# Side-chain substitutions in a nanobody designed against a bacterial hydrogenase maturation protease

Target, a bacterial hydrogenase maturation protease: MKTIIIGLGNPILSDDSVGIKVARKIKERVKSQANISIDIIEAYAGGIRLMDELVGYDRAFIVDAMVTKDNTPGAIRSLSFSDLISTRNMVCAHDMNLPTAIEMGRMLGMRLPSEIRIWGIEAADVETFGEELTEDVAKAVPLAVERVMDELRNEGRQL

Starting nanobody: QVQLQESGGGLVQPGGSLTLSCAASGYTSNIIFIGWFRQAPGKENEGVAAIDMRDGSATYADSVKGRFTISRDNAKDTVYLRMNSLKPEDTAIYYCASYAWDDELGGSDYYWGQGTQVTVSS

Here is the predicted structure of the unmutated complex.
């Protein structure tokens, strides 16, 4: 089973870097104990460009900032691909087009993961220039790392 | 529902060009993307190109990349497939299909046009 983990965001727009910071922490956690078939990358664009990074993998785990009307900074949601298609109220910070890009790629015969899971971390500030996370979002980083690591250990089984 | 009508097919010589049109009507605001598929005699249906109706981004099958261009008009009701440098292996029935939300299904599905023939022959 070939897994890719993607931290998605902008590293210089405050909480918009949260996905990238989670991916960096996961990379540190797995470097001496991980199966070498696990790739961990940072990505700065969604849509078709993000879909291209997924080609050839069996599982994709994506961590991104989320902006919702509920405004609960630091809250973590775990979503499957089917959840993304069915949920009209979900708003990711950068790119609402990933489910569309995946379906377009599948239509065209690209080998894309059968399992796509996204963790969204509710952001407080995605516009201020800077590398620092706001307090509640920073506190979510170690929690998000543990949730992704737990799913990684699940060996890709789906019920 | 979404309704699709293809046009612009025909006979063309190798190396020639042709532009297909796909006119969408009905509940067009439910359309997520429009794609072109083709089916040659005795072959499976294959995807050719697709365009996201919200942002205009496009992607292509490797076999047509660099030769075909998918685009949309400003009103987003018509999608075009400009086909250049046509080869005999491009001979097929070309279908446009919309991937669209369907309120009755509670999900997205494909809705197909009737197809237009493209023949590339001397």
């Amino acid at each position: 089973m070939k897994t890719i983990i993607i931290g998605l965001g902008n590293p210089i727009l405050s909480d918009d870097s949260v996905g990238i910071k989670v991916a960096r922490k996961i990379k540190e956690r797995v470097k001496s104990q991980a199966n070498i078939s696990i790739d961990i990358i940072e990505a700065y664009a969604g849509g078709i460009r993000l879909m291209d990074e997924l080609v050839g993998y069996d599982r994709a785990f994506i961590v991104d900032a989320m902006v919702t009307k509920d405004n609960t900074p630091g809250a973590i949601r775990s979503l499957s691909f089917s959840d993304l298609i069915s949920t009209r109220n979900m708003v990711c910070a950068h790119d609402m087009n990933l489910p569309t890009a995946i379906e377009m790629g599948r239509m065209l015969g690209m080998r894309l993961p059968s399992e796509i899971r996204i963790w969204g971390i509710e952001a407080a500030d995605v516009e201020t220039f800077g590398e620092e996370l706001t307090e509640d979002v920073a506190k979510a980083v170690p929690l998000a790392v543990e949730r992704v690591m737990d799913e990684l250990r699940n060996e890709g089984r789906q019920l | 529902q979404v309704q699709l009508q293809e046009s612009g097919g025909g006979l063309v010589q190798p190396g020639g060009s042709l532009t297909l049109s796909c006119a969408a009507s009905g509940y067009t605001s439910n359309i997520i993307f429009i794609g072109w598929f083709r089916q040659a005699p005795g072959k499976e249906n294959e995807g050719v190109a697709a365009i996201d109706m919200r942002d205009g981004s496009a992607t292509y099958a490797d076999s047509v990349k660099g030769r075909f261009t998918i685009s949309r008009d400003n009103a987003k009701d018509t999608v075009y497939l400009r086909m250049n440098s046509l080869k005999p292996e491009d001979t097929a029935i070309y279908y446009c299909a919309s991937y669209a939300w369907d309120d009755e299904l509670g999900g997205s599905d494909y809705y197909w046009g009737q197809g237009t023939q493209v023949t590339v022959s001397s």

Residues are numbered sequentially along each chain, without an antibody numbering scheme. Every structure and binding outcome here comes from computation, not experiment.

The site is a largely helical surface of the target, where nonpolar M104, M107 and L108 lie near polar N97, T100 and E103, with R88 in a neighboring loop. The starting nanobody covers M104 and M107 with F33, F37, A50 and T59, hydrogen-bonds to N97 through R54 and D55, and rests W101 against R88. Each variant is built on, and compared with, the current lead, initially this starting design. All substitutions are in the binder.

## D52->P and Y110->R

D52 in CDR2 grazes the target's N97, T100 and M104, while Y110 in CDR3 lightly meets E103 and M107. The variant scores far below the starting design and has no reliable pose. Arginine might seem a natural partner for E103, but any benefit could be outweighed by proline constraining CDR2.

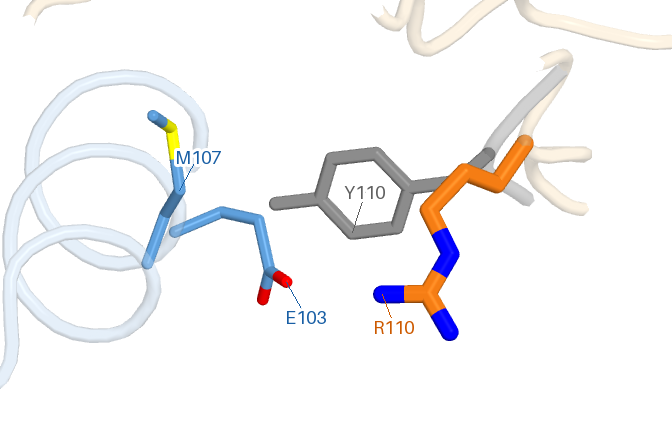
Y110->R laid onto the earlier pose near target E103 and M107, with the old side chain gray, the new one orange and target residues blue. Here and below, any dashes link polar atoms that lie close in one sampled model; the discussion ignores those that don't recur across predictions.

## F33->I and A50->G

F33 in CDR1 lies against target T100, E103 and M104, and A50 in CDR2 against M104 and M107. Shrinking both gives a variant that scores far below the current lead. No dependable complex emerges, plausibly because too little nonpolar surface remains to cover the methionines.

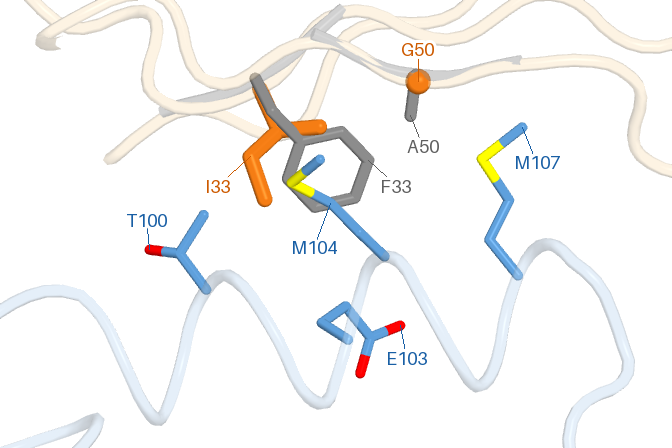
F33->I and A50->G laid onto the earlier pose, with target T100, E103, M104 and M107.

## G35->Y and S57->T

G35 in CDR1 only just reaches target M107, and S57 in CDR2 skims I48 and M104. This pair scores far below the current lead, leaving the binding mode uncertain. A glycine with little contact need not mark free space, and a tyrosine ring may not fit here.

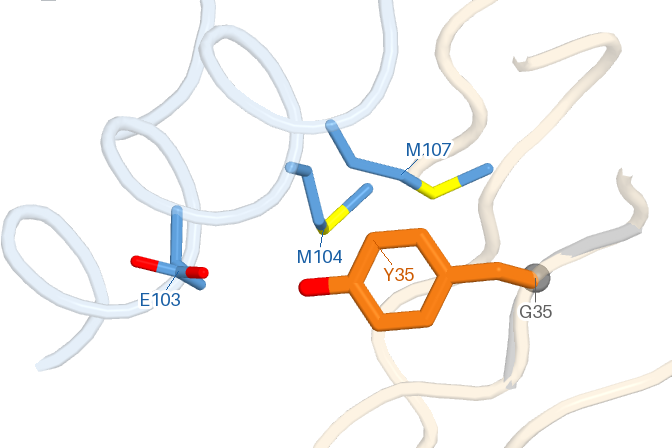
G35->Y laid onto the earlier pose beside target E103, M104 and M107.

## G35->R and I51->F

G35, at the edge of target M107, now changes together with CDR2 residue I51, which has marginal contact with M104. The result scores far below the current lead and cannot be placed with confidence. Crowding at position 35 would fit both the tyrosine and arginine results, although phenylalanine could also disturb the nanobody's core.

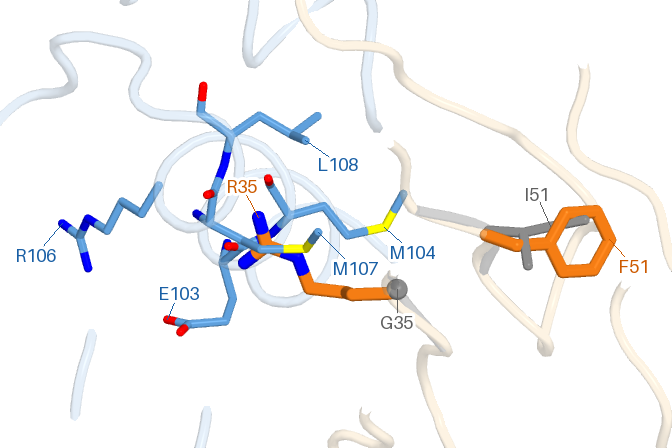
G35->R and I51->F laid onto the earlier pose near target E103, M104, M107 and L108.

## I32->Y, D52->I and T59->L

I32 in CDR1 rests on target T100. In CDR2, D52 sits loosely by N97, T100 and M104, and T59 contacts M104 and L108. The variant scores above the starting design and becomes the current lead, carrying all three substitutions forward.

I52 packs against target I48 and M104, and L59 spans I48, M104, L108 and M110. Y32 only brushes T100, while the binder's unchanged Y110 settles against E103. The gain probably comes from covering a hydrophobic patch with aliphatic side chains in place of charged and polar ones, though the individual contributions are unresolved.

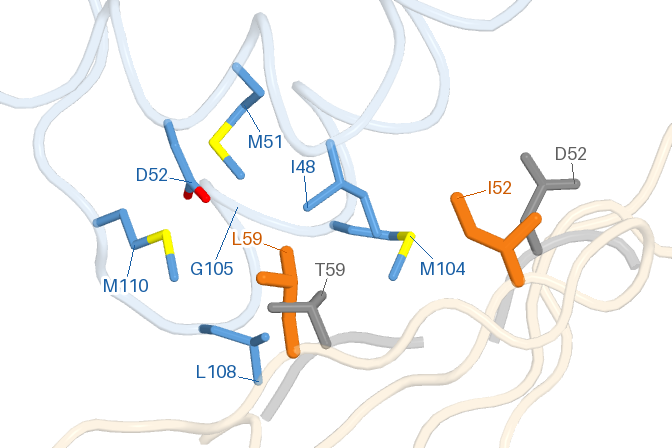
T59->L and D52->I with target I48, M51, M104, L108 and M110.

## F33->L, Y99->F and Y110->F

F33 covers target T100, E103, M104 and M107. The CDR3 tyrosines Y99 and Y110 both lean on E103, and Y110 also hydrogen-bonds to it. With these replacements the design scores below the current lead.

The nanobody docks differently: L33 meets target L108, while F99 and F110 move onto the surface around I48 and M104. Removing the hydroxyls may cost a polar anchor at E103 and let the rings drift to greasier ground, although the smaller residue at 33 may contribute.

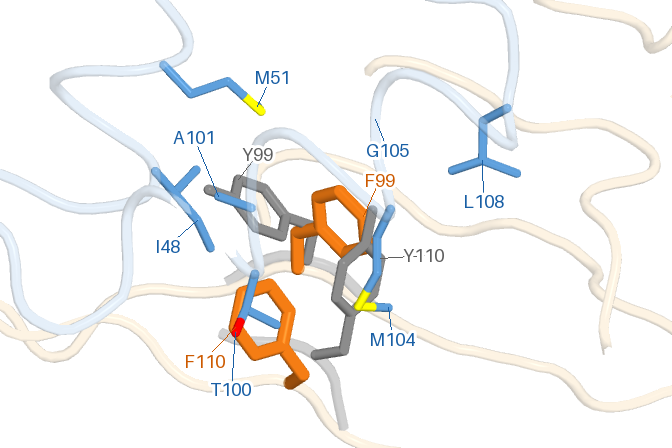
Y110->F and Y99->F, with the old binder laid onto the new pose, near target I48, T100, M104 and L108.

## F33->K and S57->I

F33 lies across the target helix from T100 to M107, whereas S57 hardly reaches I48 and M104. Far below the current lead is where this variant scores, and its pose is unresolved. Lysine could in principle pair with E103, but it likely substitutes poorly for a ring pressed against methionines.

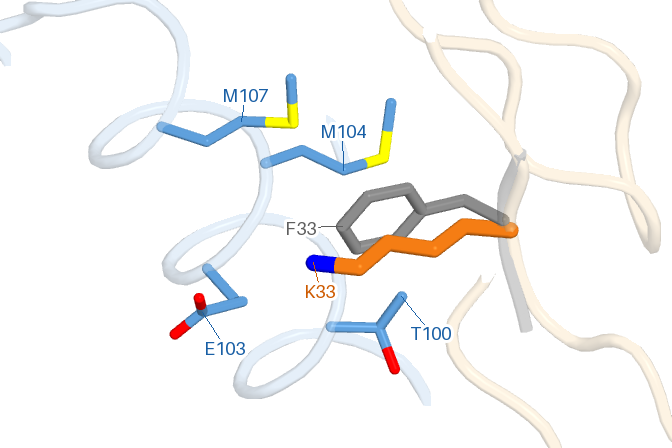
F33->K laid onto the earlier pose, with target T100, E103, M104 and M107.

## Y99->W and S108->P

Within CDR3, Y99 contacts target E103 and S108 has no consistent partner. The variant scores above the current lead and replaces it, so both substitutions are retained.

W99 keeps E103 and extends to M90 and T100, P108 packs against I85 and M90, and the binder's I52 gains contact with T100. The larger indole appears to bridge the target's helix and adjacent loop. Proline adds nonpolar surface and may stiffen CDR3, so either change could account for the improvement.

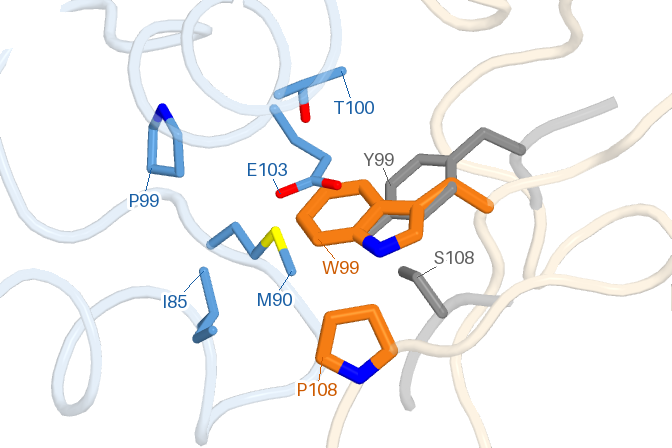
Y99->W and S108->P with target I85, M90, P99, T100 and E103.

## Y32->Q, I52->A and D55->N

In the current lead, Y32 hydrogen-bonds to the backbone of target R88 and lies against M90 and T100. I52 contacts I48, N97, T100 and M104, and D55 hydrogen-bonds to N97. Changing all three yields a design that scores far below the current lead, with no trustworthy pose. Asparagine can still form hydrogen bonds, so lost packing at 32 and 52 seems the likelier cause.

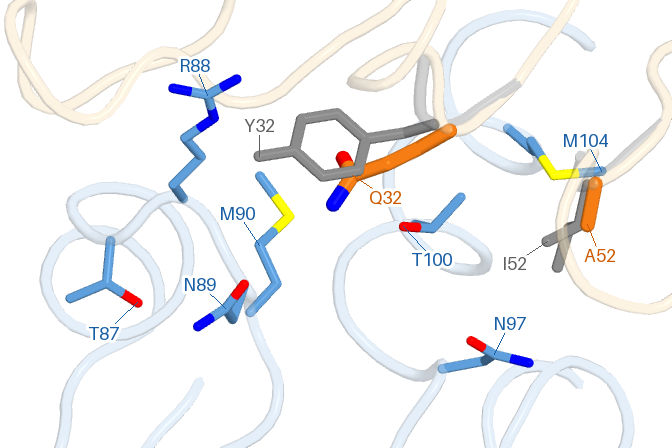
Y32->Q and I52->A laid onto the earlier pose near target R88, M90, N97, T100 and M104.

## Y32->K and L59->I

Y32 engages the target's R88 backbone, M90 and T100, while L59 reaches I48, M51, M104, L108 and M110. The variant scores far below the current lead.

K32 retains only T100, and I59 loses M51 while keeping its other partners. Giving up the loop contacts probably matters, as may isoleucine's branching close to the backbone, which alters its reach.

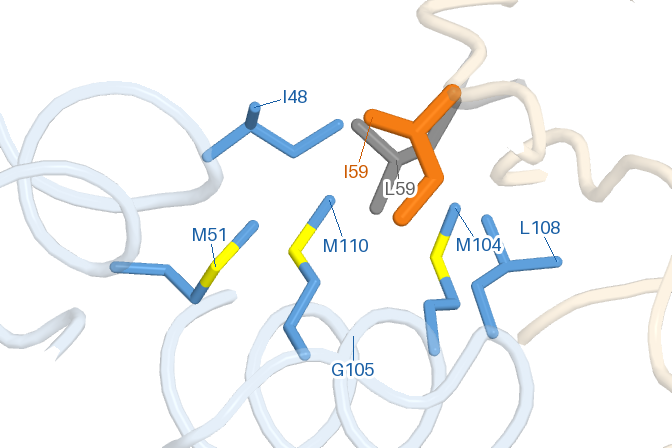
L59->I with target I48, M51, M104, L108 and M110.

## F33->Y and W99->G

Both F33 and W99 press on target T100 and E103, with F33 also meeting M104 and W99 meeting M90. Their replacement scores far below the current lead, and no convincing arrangement is found. Removing the indole presumably leaves a large gap, which makes it hard to judge whether position 33 tolerates a hydroxyl.

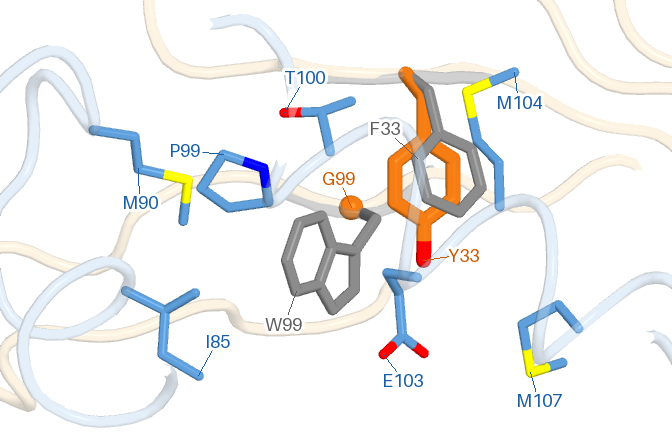
F33->Y and W99->G laid onto the earlier pose near target M90, T100, E103 and M104.

## F33->Q and S57->Y

F33 sits on target T100, E103 and M104, and S57 lies at the fringe of I48 and M104. This combination scores far below the current lead and lacks a well-defined pose. Glutamine may be too polar and flexible to replace the ring, and tyrosine may be too bulky for position 57.

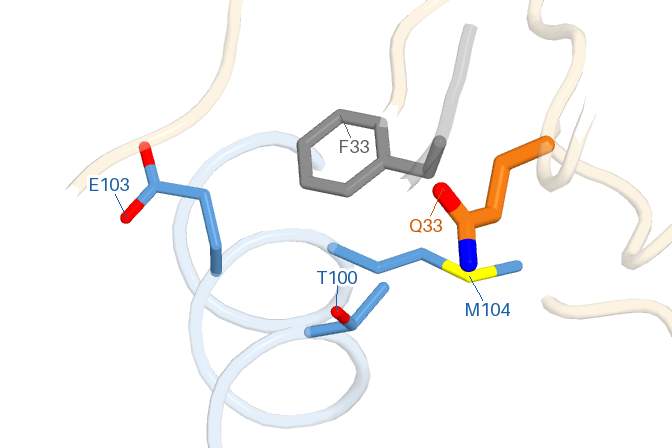
F33->Q with target T100, E103 and M104.

## W99->N and Y110->W

W99 spans target M90, T100 and E103, and Y110 both packs against and hydrogen-bonds to E103. The variant scores far below the current lead.

The pose shifts. W110 preserves the bond to E103 and adds M107, but N99 holds only T100. The binder's F33 loses T100 and E103, I52 loses I48, and Y32 picks up target A93 and D95. The large ring at 99 may therefore help seat its neighbors, although extra bulk at 110 could also displace them.

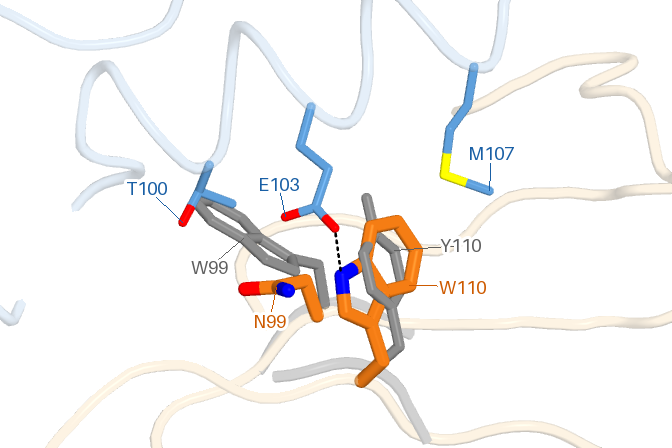
Y110->W and W99->N, with the old binder laid onto the new pose, beside target T100, E103 and M107.

## Y32->K, R54->K and G107->D

Y32 contacts the target's R88 backbone, M90 and T100. R54 in CDR2 by now only grazes M96 and N97, and G107 in CDR3 is just within reach of I85. Together the substitutions score below the current lead.

K54 forms a salt bridge with target D95, D107 finds no lasting partner, and K32 again keeps only T100. A salt bridge at the rim, probably exposed to water, seems insufficient to offset the other changes.

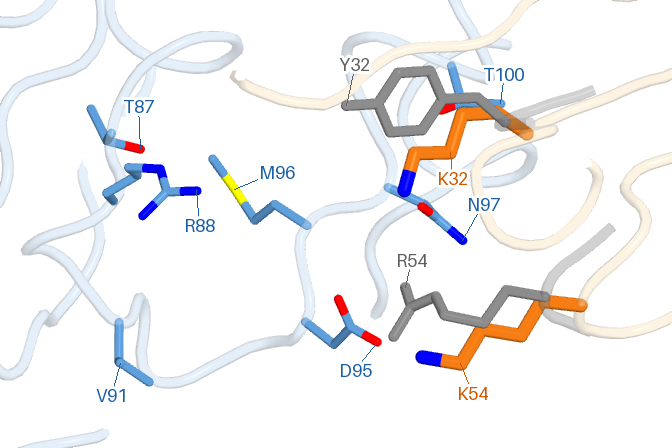
Y32->K and R54->K near target R88, D95, M96, N97 and T100.

## D103->N and Y110->N

The binder's D103, in CDR3, has faint contact with target R88, and Y110 is hydrogen-bonded to target E103. The paired asparagines score far below the current lead.

N103 makes no persistent contact, N110 touches M107 instead of E103, and the binder's L59 loses M110. Asparagine is probably too short to reproduce the tyrosine's bond, and neutralizing D103 may weaken attraction to R88.

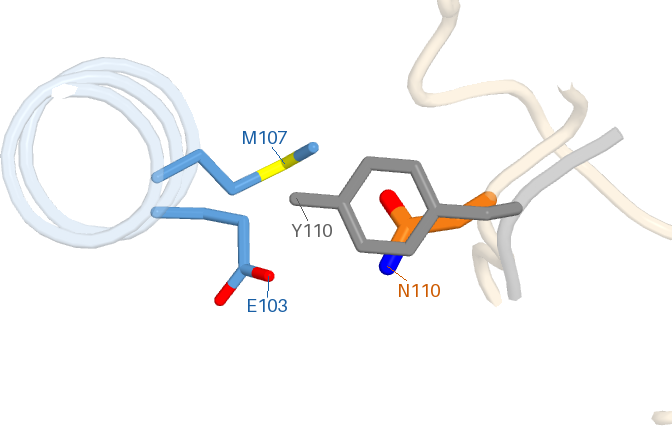
Y110->N with target E103 and M107.

## R54->T and G107->V

R54 lies loosely beside target M96 and N97, and G107 skims I85. This variant scores above the current lead, and both substitutions are kept.

T54 hydrogen-bonds to N97, while V107 makes only light contact with I85 and S86. A short hydroxyl-bearing side chain may hold N97 at less cost in flexibility than arginine, although valine could also help by restricting CDR3.

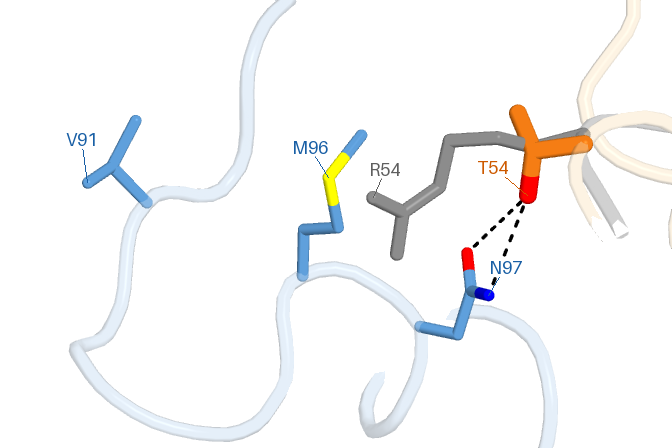
R54->T with target V91, M96 and N97.

## The resulting design

The best design overall combines I32->Y, D52->I, R54->T, T59->L, Y99->W, G107->V and S108->P. It scores far above the starting nanobody, and its predicted interface is confident.

Final sequence: QVQLQESGGGLVQPGGSLTLSCAASGYTSNIYFIGWFRQAPGKENEGVAAIIMTDGSALYADSVKGRFTISRDNAKDTVYLRMNSLKPEDTAIYYCASWAWDDELGVPDYYWGQGTQVTVSS

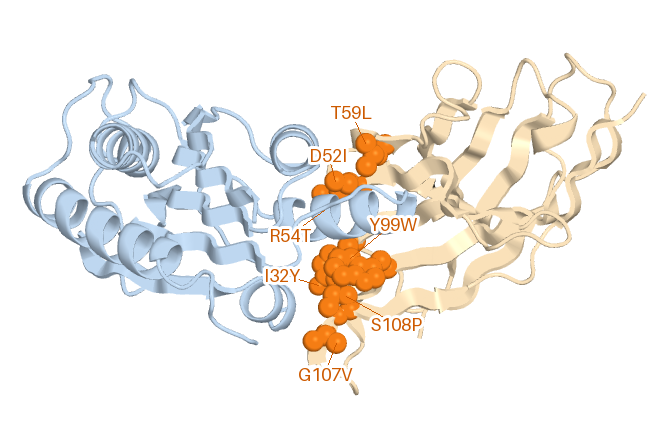
The whole final complex, with the target pale blue, the binder pale orange and side chains that differ from the start as orange spheres.

## What the target asks of a binder

Because substitutions always come in groups, preferences at single positions remain inferences. The predictions favor a hydrophobic center, with aliphatic I52 and L59 over the target's I48 and M104, and F33, F37 and A50 around M107. They also favor large aromatics toward the target's M90 and T100, supplied by Y32 and W99, with P108 against I85.

Around that center, the models favor well-placed polar partners. The binder's T54 and D55 hydrogen-bond to target N97, and Y110 to target E103. Target R88 is held by a hydrogen bond from N30, a backbone bond from Y32, packing from W101 and a salt bridge from the binder's D103.

The predictions argue against replacing F33, shrinking W99, putting lysine or glutamine at 32, or crowding G35. Every variant that alters S57 or Y110 also scores below its lead. Added bulk or hydrophobicity appears to help where it extends existing packing while preserving these aromatic and polar anchors.